Engineer: The target is a DUF2577 domain-containing protein from an unclassified Sporosarcina.

Target sequence: MQLGKEVQNEGDAYSKMAKFIRKQGRNETSTMTFGRIVSAPPEIEMKVDHDDEVYDKGDIYIAERLTAHKRRADITGLVIASPMTANGLGPHTHKLESISLKEAEIFYLDELKEGDRVLVEWDEDNMKFIIIDRVVSYK

Starting nanobody, numbered sequentially along the chain: EVQLQASGGGLVQAGGSLRLSCAASRSLERFRLTGWYRQAPGKQRELVASIRFSGKIRYPDSVKGRFAISRDNAENTVYLQMNSLKPEDTAVYYCNTKFGLGEEFWGQGTQVTVSS

Backbone model:
């Protein structure tokens, strides 16, 4: 015999609209907090403020810019100054050259590291934390 | 508002077992984190077991292998099965449930006393 209780239906249109209105009303509950990285990606671990639990990769989405990743890009307008003038008579100039790199790969190695302070959103609909960005503070 | 009712404490001899219950006044299916904490006289409150929204469970080394947390969503209840109890497990045990980022609820404590 199944002992489970049926979950209240939160999926109908009126229920979703009512939940949305309450979330957008005057008593909007904060959905953001801060956290600290305990272990770097890919085996990410994080603590959020006011919580003793350590969350791991199964609990967390990370903005891709905070991971090791790459992009392809065309790079244009790169100016290469000529080297020093070779031997010659009188003053002269060298043509500045513009080059293009087609489909260059740019590797971003600025991933989250242990100890980083982060801005975190709680996504109640997906029951996940989302790491939005790294933050710093200056004394 | 969520009310949490903890029960099941008592006096037990070392080596014995107890099962604590924490009944919630509403559904626990959307909790972020639920756990059991304990506090002995003169000591700070410490985590004993937690279960988070993903279902993942954590225990400190002092109780690992002896304690088991579970939940029953149909009964809106979280359990702590405590086996192989030791005198150092003597404490007031509290349940706690967190929803979202700002909603936190504590149950009243239940005394567990383990005699040698």
């Amino acid at each position: 015999m199944q002992l489970g209780k049926e979950v209240q239906n939160e999926g109908d249109a009126y229920s979703k609209m009512a939940k949305f209105i309450r979330k957008q009303g005057r008593n909007e509950t904060s959905t953001m907090t801060f956290g600290r990285i305990v272990s770097a990606p890919p085996e990410i671990e994080m603590k959020v403020d006011h919580d003793d639990e350590v969350y791991d990769k199964g609990d967390i989405y990370i903005a891709e810019r905070l991971t090791a990743h790459k992009r392809r890009a065309d790079i244009t307008g790169l100016v290469i100054a000529s080297p020093m003038t070779a031997n010659g008579l009188g003053p002269h100039t060298h043509k500045l050259e513009s080059i293009s790199l087609k489909e260059a790969e740019i590797f971003y190695l600025d991933e989250l590291k242990e100890g980083d302070r982060v801005l975190v959103e709680w996504d109640e609909d997906n029951m996940k934390f989302i790491i939005i960005d790294r933050v710093v503070s200056y004394k | 508002e969520v009310q949490l009712q903890a029960s099941g404490g008592g006096l037990v001899q070392a080596g014995g077992s107890l099962r604590l219950s924490c009944a919630a006044s509403r559904s626990l299916e959307r909790f972020r984190l639920t756990g059991w904490y304990r506090q002995a006289p003169g000591k700070q409150r410490e985590l004993v077991a937690s279960i988070r929204f993903s279902g993942k469970i954590r225990y400190p080394d002092s109780v690992k292998g002896r304690f088991a947390i579970s939940r029953d969503n149909a009964e809106n209840t979280v359990y702590l099965q405590m086996n192989s109890l030791k005198p150092e497990d003597t404490a007031v045990y509290y349940c706690n449930t967190k929803f979202g980022l700002g909603e936190e609820f504590w149950g009243q404590g239940t005394q567990v006393t383990v005699s040698s």

All structures and binding effects here are computed, not measured.

Does R52F+F53M+L101F leave binding intact?

Analyst: No, it is predicted to impair binding, and the pose shifts. In CDR2, Phe52 keeps contact with target Tyr55 but gives up arginine's salt bridges to Glu53, Asp56 and Asp59, while Met53 loses target Tyr55 and Asp59. In CDR3, Phe101 reaches more of the target than leucine does, including Phe129. No single substitution can be blamed, and the starting design remains the parent sequence.

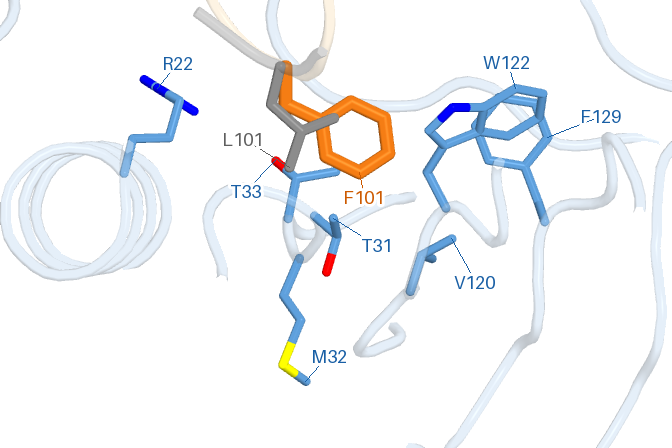
L101F near target Thr31, Met32, Thr33 and Trp122, with the old binder overlaid on the new pose, the old side chain gray, the new one orange and target residues blue. Each close-up shows one of several predicted models, with close polar atoms joined by dashes; only those that persist from model to model count as bonds in the text.

Engineer: True or false: R52I would boost affinity.

Analyst: True, predicted affinity goes up. Ile52 drops the salt bridges and a hydrogen bond to the target's Val54 backbone but still packs against Glu53 and Tyr55, and binder Phe53 now reaches target Phe129. Compact packing may be worth more here than charge pairs, which must compete with water. R52I joins the parent sequence.

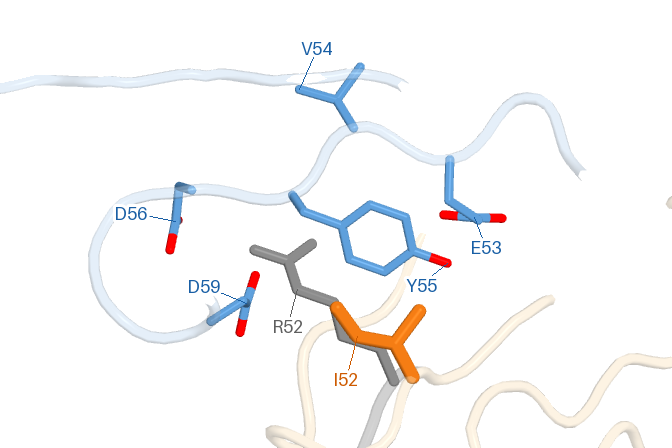
R52I beside target Glu53, Tyr55, Asp56 and Asp59.

Engineer: In a word or two, what does F53Y do to binding?

Analyst: Steep decline, as modelled. Binder Phe53 sits against target Tyr55, Asp59, Trp122, Met127 and Phe129, whereas tyrosine holds only Met127. Binder Ser54 also loses its hydrogen bond to target Asp59. The added hydroxyl probably fits poorly in this largely hydrophobic patch, so Phe53 stays.

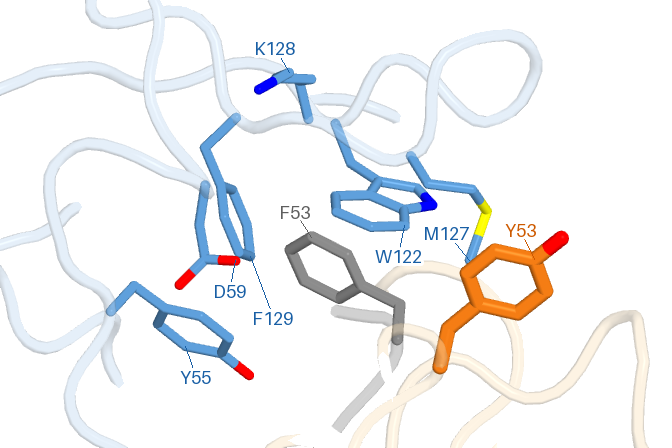
F53Y among target Tyr55, Asp59, Trp122, Met127 and Phe129.

Engineer: Does the nanobody bind better with R32H?

Analyst: No, the prediction is far worse. Arg32, in CDR1, forms a salt bridge with target Asp51, hydrogen-bonds to Tyr55 and lies against Trp122 and Phe129. Histidine keeps the aromatic packing, but offers Asp51 only a hydrogen bond and loses Tyr55. Arginine's reach and charge both seem to matter, and it is retained.

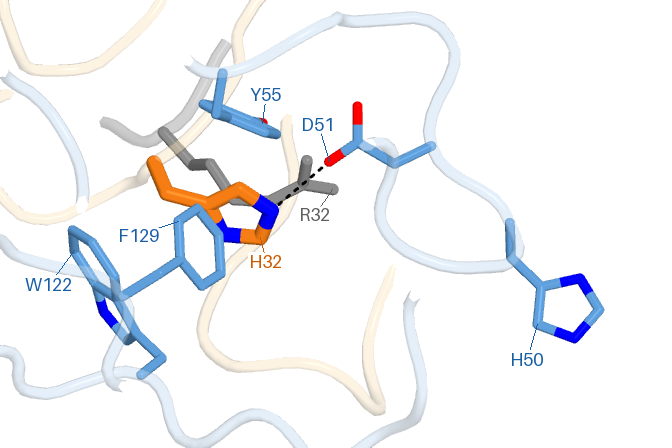
R32H with target Asp51, Tyr55, Trp122 and Phe129.

Engineer: How does binding shift, if at all, with S50N+F53R+R58Y?

Analyst: Sharply downward in the prediction, with no reliable pose from which to read new contacts. In the parent sequence, CDR2's Ser50 and Arg58 hold target Glu53 by a hydrogen bond and a salt bridge. Replacing both while putting a charge at the hydrophobic Phe53 site could be costly in several ways. The variant is dropped.

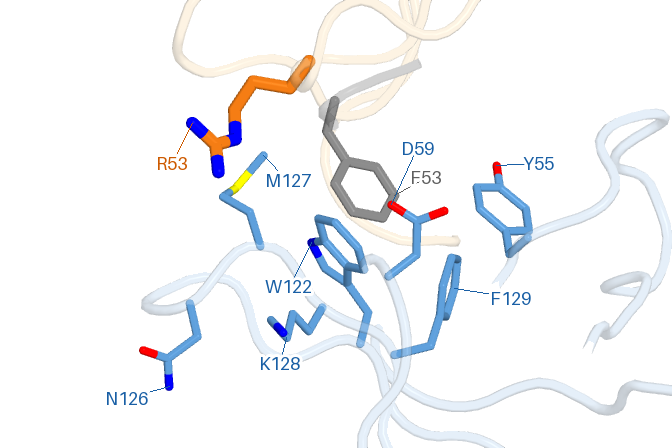
F53R near target Tyr55, Trp122, Met127 and Phe129.

Engineer: Does binding get worse or better with F31M+K56Y+R58L?

Analyst: Much worse, the prediction says. Binder position 31 only grazes target Met127 either way. Tyr56 gives up lysine's salt bridges to target Asp56 and Asp59, and Leu58 rests against target Asp52 and Glu53 without arginine's charge pairing. Removing positive charges from this acidic stretch is a plausible cause, though neither loss is isolated. The parent sequence stands.

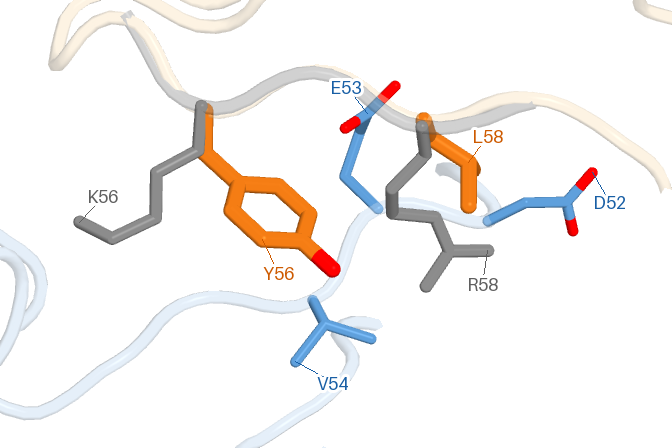
R58L and K56Y near target Asp52, Glu53 and Val54, with the old binder overlaid on the new pose.

Engineer: Does binding survive R32F+S50R+F53V intact?

Analyst: No, it is predicted to suffer badly. Phe32 keeps the aromatic packing but loses the bonds to target Asp51 and Tyr55, and the smaller Val53 no longer reaches target Tyr55 or Phe129. Arg50 gains a salt bridge to target Glu53, apparently too little to compensate. None is kept.

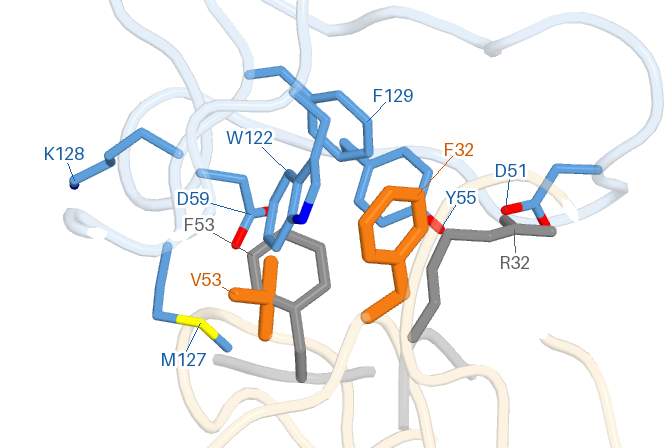
F53V and R32F with target Asp51, Tyr55, Trp122 and Phe129.

Engineer: True or false: E29Y would raise affinity.

Analyst: False; predicted affinity stays about level. Glutamate and tyrosine alike merely brush target Met127 from this CDR1 position, so the ring has little to work with. Glu29 stays.

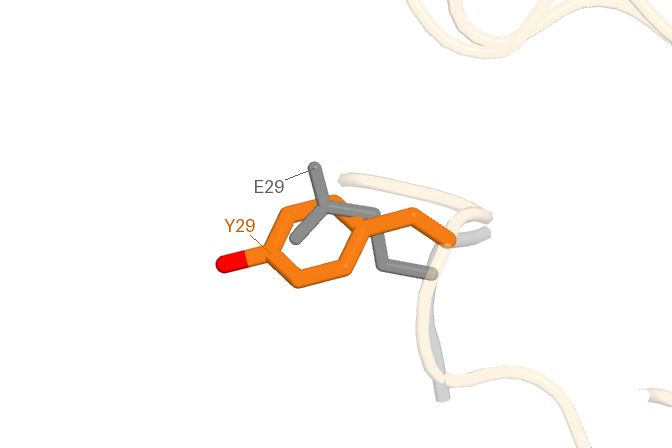
E29Y, with no target residue close enough to draw.

Engineer: Sum up the effect of L28N+T34M+I52L.

Analyst: Decline, by prediction. CDR1 positions 28 and 34 make no lasting target contact before or after. Leu52 keeps target Tyr55 but loses Glu53, and neighbouring binder Phe53 slips off target Tyr55 and Asp59. Isoleucine's branching may suit the site better, or the other substitutions may disturb the loops indirectly. The variant is set aside.

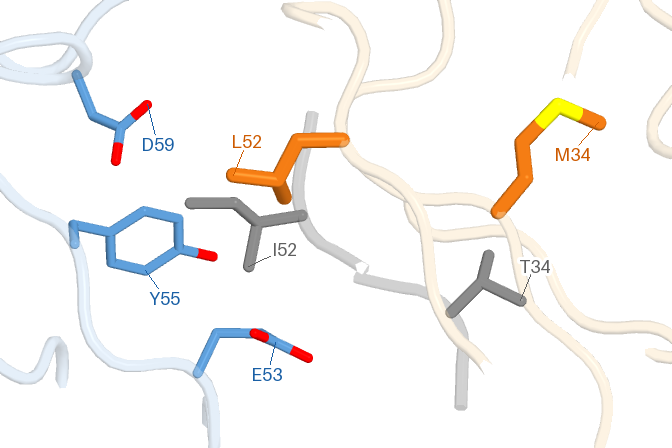
I52L and T34M with target Glu53, Tyr55 and Asp59.

Engineer: Is the target bound better with R32P+S50T+S54I?

Analyst: No, far worse in the prediction, and no trustworthy pose emerges. Proline cannot supply Arg32's salt bridge and may distort CDR1, while isoleucine cannot make Ser54's hydrogen bond to target Asp59. Thr50 at least retains a hydroxyl. These explanations are inferences from chemistry, and the parent sequence is unchanged.

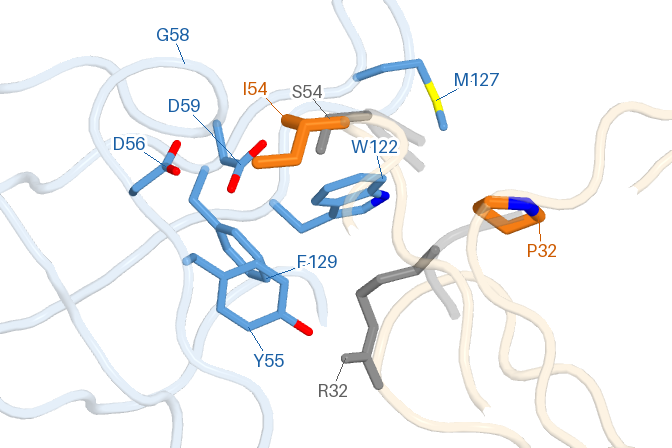
R32P and S54I near target Tyr55, Asp59 and Trp122, with the variant overlaid on the earlier design's pose.

Engineer: Which way, if any, does G100I move binding?

Analyst: Steeply downward, as computed, again without a dependable pose. Gly100, in CDR3, only skims target Trp122, so contacts don't explain the drop. There may be no room for a side chain, or the loop may need backbone angles that favor glycine. Gly100 stays.

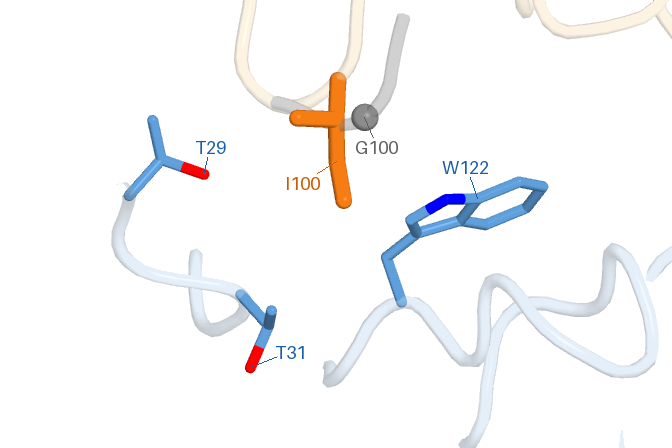
G100I near target Thr29, Thr31 and Trp122.

Engineer: Is binding worse or better with G102Y?

Analyst: Better, according to the prediction. Gly102 hardly reaches target Thr29, whereas tyrosine packs against target Ser30 and His50 and hydrogen-bonds to the Met32 backbone. This CDR3 position seems to face unused surface that a ring can cover. G102Y enters the parent sequence.

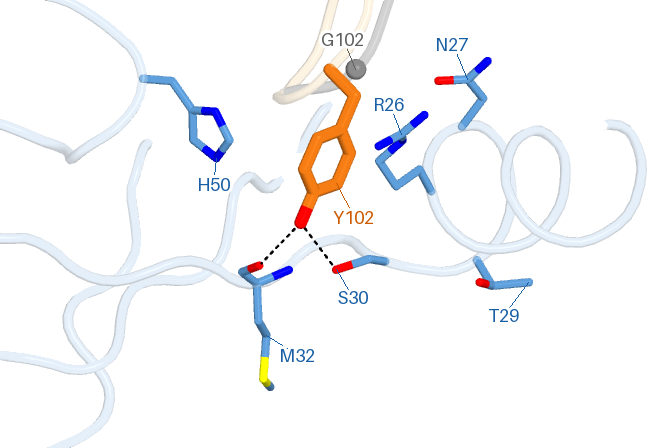
G102Y with target Thr29, Ser30, Met32 and His50.

Engineer: Does I52R+F53H+Y102Q leave binding intact?

Analyst: No, predicted binding weakens. Arg52 recovers its salt bridges to target Glu53, Asp56 and Asp59, but His53 keeps only target Met127, and Gln102 has no steady contact. The charge pairs apparently cannot replace the lost ring packing, although the effects can't be separated. The variant is not adopted.

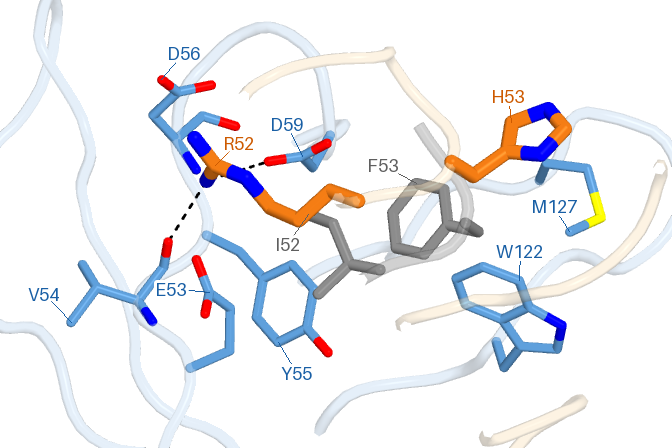
I52R and F53H with target Glu53, Tyr55, Asp56, Asp59 and Met127.

Engineer: True or false: L101I would boost affinity.

Analyst: False; computed affinity is about the same. Both side chains pack against target Thr31, Thr33 and Trp122, and isoleucine trades Met32 for His50. This spot seems to accept either aliphatic shape. Leu101 remains.

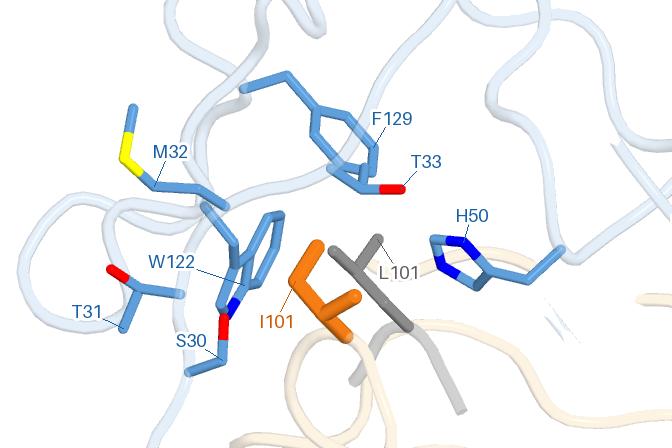
L101I with target Thr31, Met32, Thr33, His50 and Trp122.

Engineer: Give the consequence of L33V+F99K+Y102F.

Analyst: Improvement, as predicted. In CDR3, Lys99 forms a salt bridge with target Glu124, where phenylalanine has no steady contact. In CDR1, Val33 keeps target Glu53 but lets go of Asp51. Phe102 keeps target Ser30 while losing His50 and the Met32 hydrogen bond, and binder Arg32 comes off target Trp122. The new charge pair is a plausible source of the gain, but no variant isolates it. All three are carried forward.

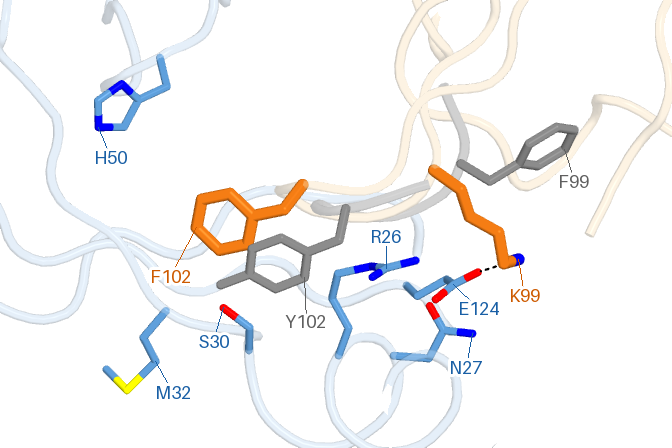
Y102F and F99K with target Ser30, Met32, His50 and Glu124.

Engineer: Does the nanobody bind better with E103Q?

Analyst: No, about the same in the prediction. Glu103, in CDR3, has no stable partner. Glutamine settles against target Glu28, perhaps because it is no longer repelled, but that contact seems to add little. Glu103 stays.

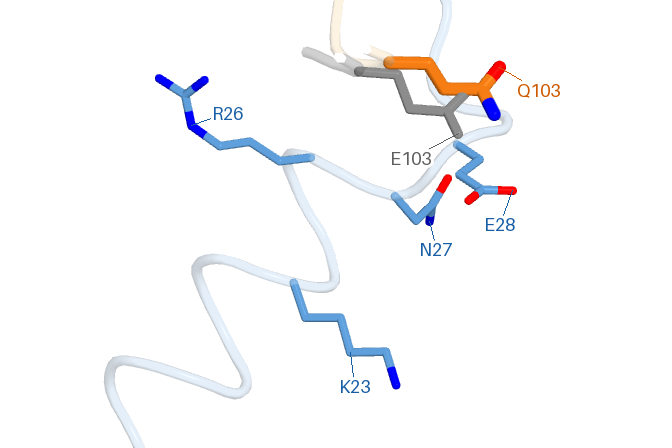
E103Q near target Arg26, Asn27 and Glu28.

Engineer: How does binding shift, if at all, with F53Y on the current parent sequence?

Analyst: Downward, as modelled, though less steeply than before. This time tyrosine keeps target Tyr55, Asp59, Trp122 and Met127, and hydrogen-bonds to Asp59 and the Met127 backbone, but it loses Phe129. Those bonds may not repay the lost packing and the cost of stripping water from the hydroxyl. Phe53 is retained.

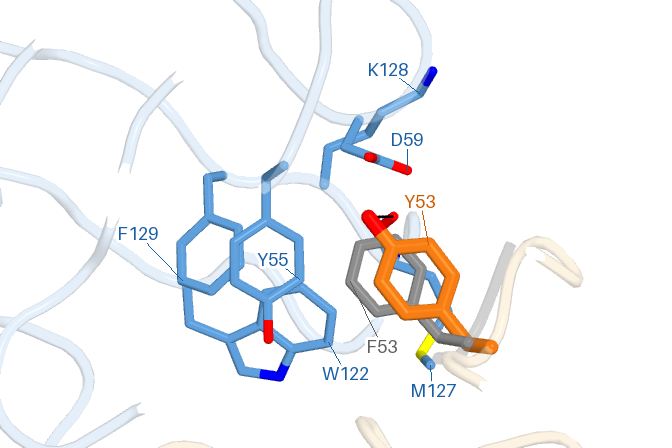
F53Y with target Tyr55, Asp59, Trp122, Met127 and Phe129.

Engineer: Which design comes out best overall?

Analyst: The one carrying L33V+R52I+F99K+G102F, which has a confidently modelled interface and is predicted to bind far better than the starting nanobody.

Its sequence is: EVQLQASGGGLVQAGGSLRLSCAASRSLERFRVTGWYRQAPGKQRELVASIIFSGKIRYPDSVKGRFAISRDNAENTVYLQMNSLKPEDTAVYYCNTKKGLFEEFWGQGTQVTVSS

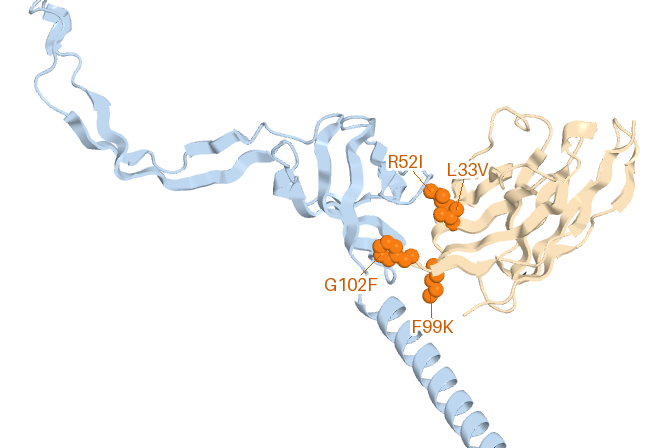
The final complex, with the target pale blue, the binder pale orange and side chains that differ from the start as orange spheres.

Engineer: What does this target want from a binder?

Analyst: The predictions favor hydrophobic packing flanked by partners for the target's acidic residues. Binder Phe53 covers the patch around target Tyr55, Trp122, Met127 and Phe129, while binder Arg32 links target Asp51, Tyr55 and Phe129. Beside them, the predictions favor isoleucine at binder position 52, glycine at 100, leucine or isoleucine at 101, and an aromatic ring at 102 against target Ser30.

Around that core, the best design pairs Lys56 and Ser54 with target Asp59, Lys56 also with target Asp56, Arg58 and Ser50 with target Glu53, and Lys99 and Arg30 with target Glu124, the latter through the backbone. Their individual contributions are untested.

The predictions argue against replacing binder Phe53, even with tyrosine, replacing Arg32, or adding bulk at Gly100. Removing Lys56 and Arg58 together also looks risky, while the substitutions at binder positions 29 and 103 offer little. More salt bridges are not automatically favored: at position 52, isoleucine is predicted to outperform arginine despite making none.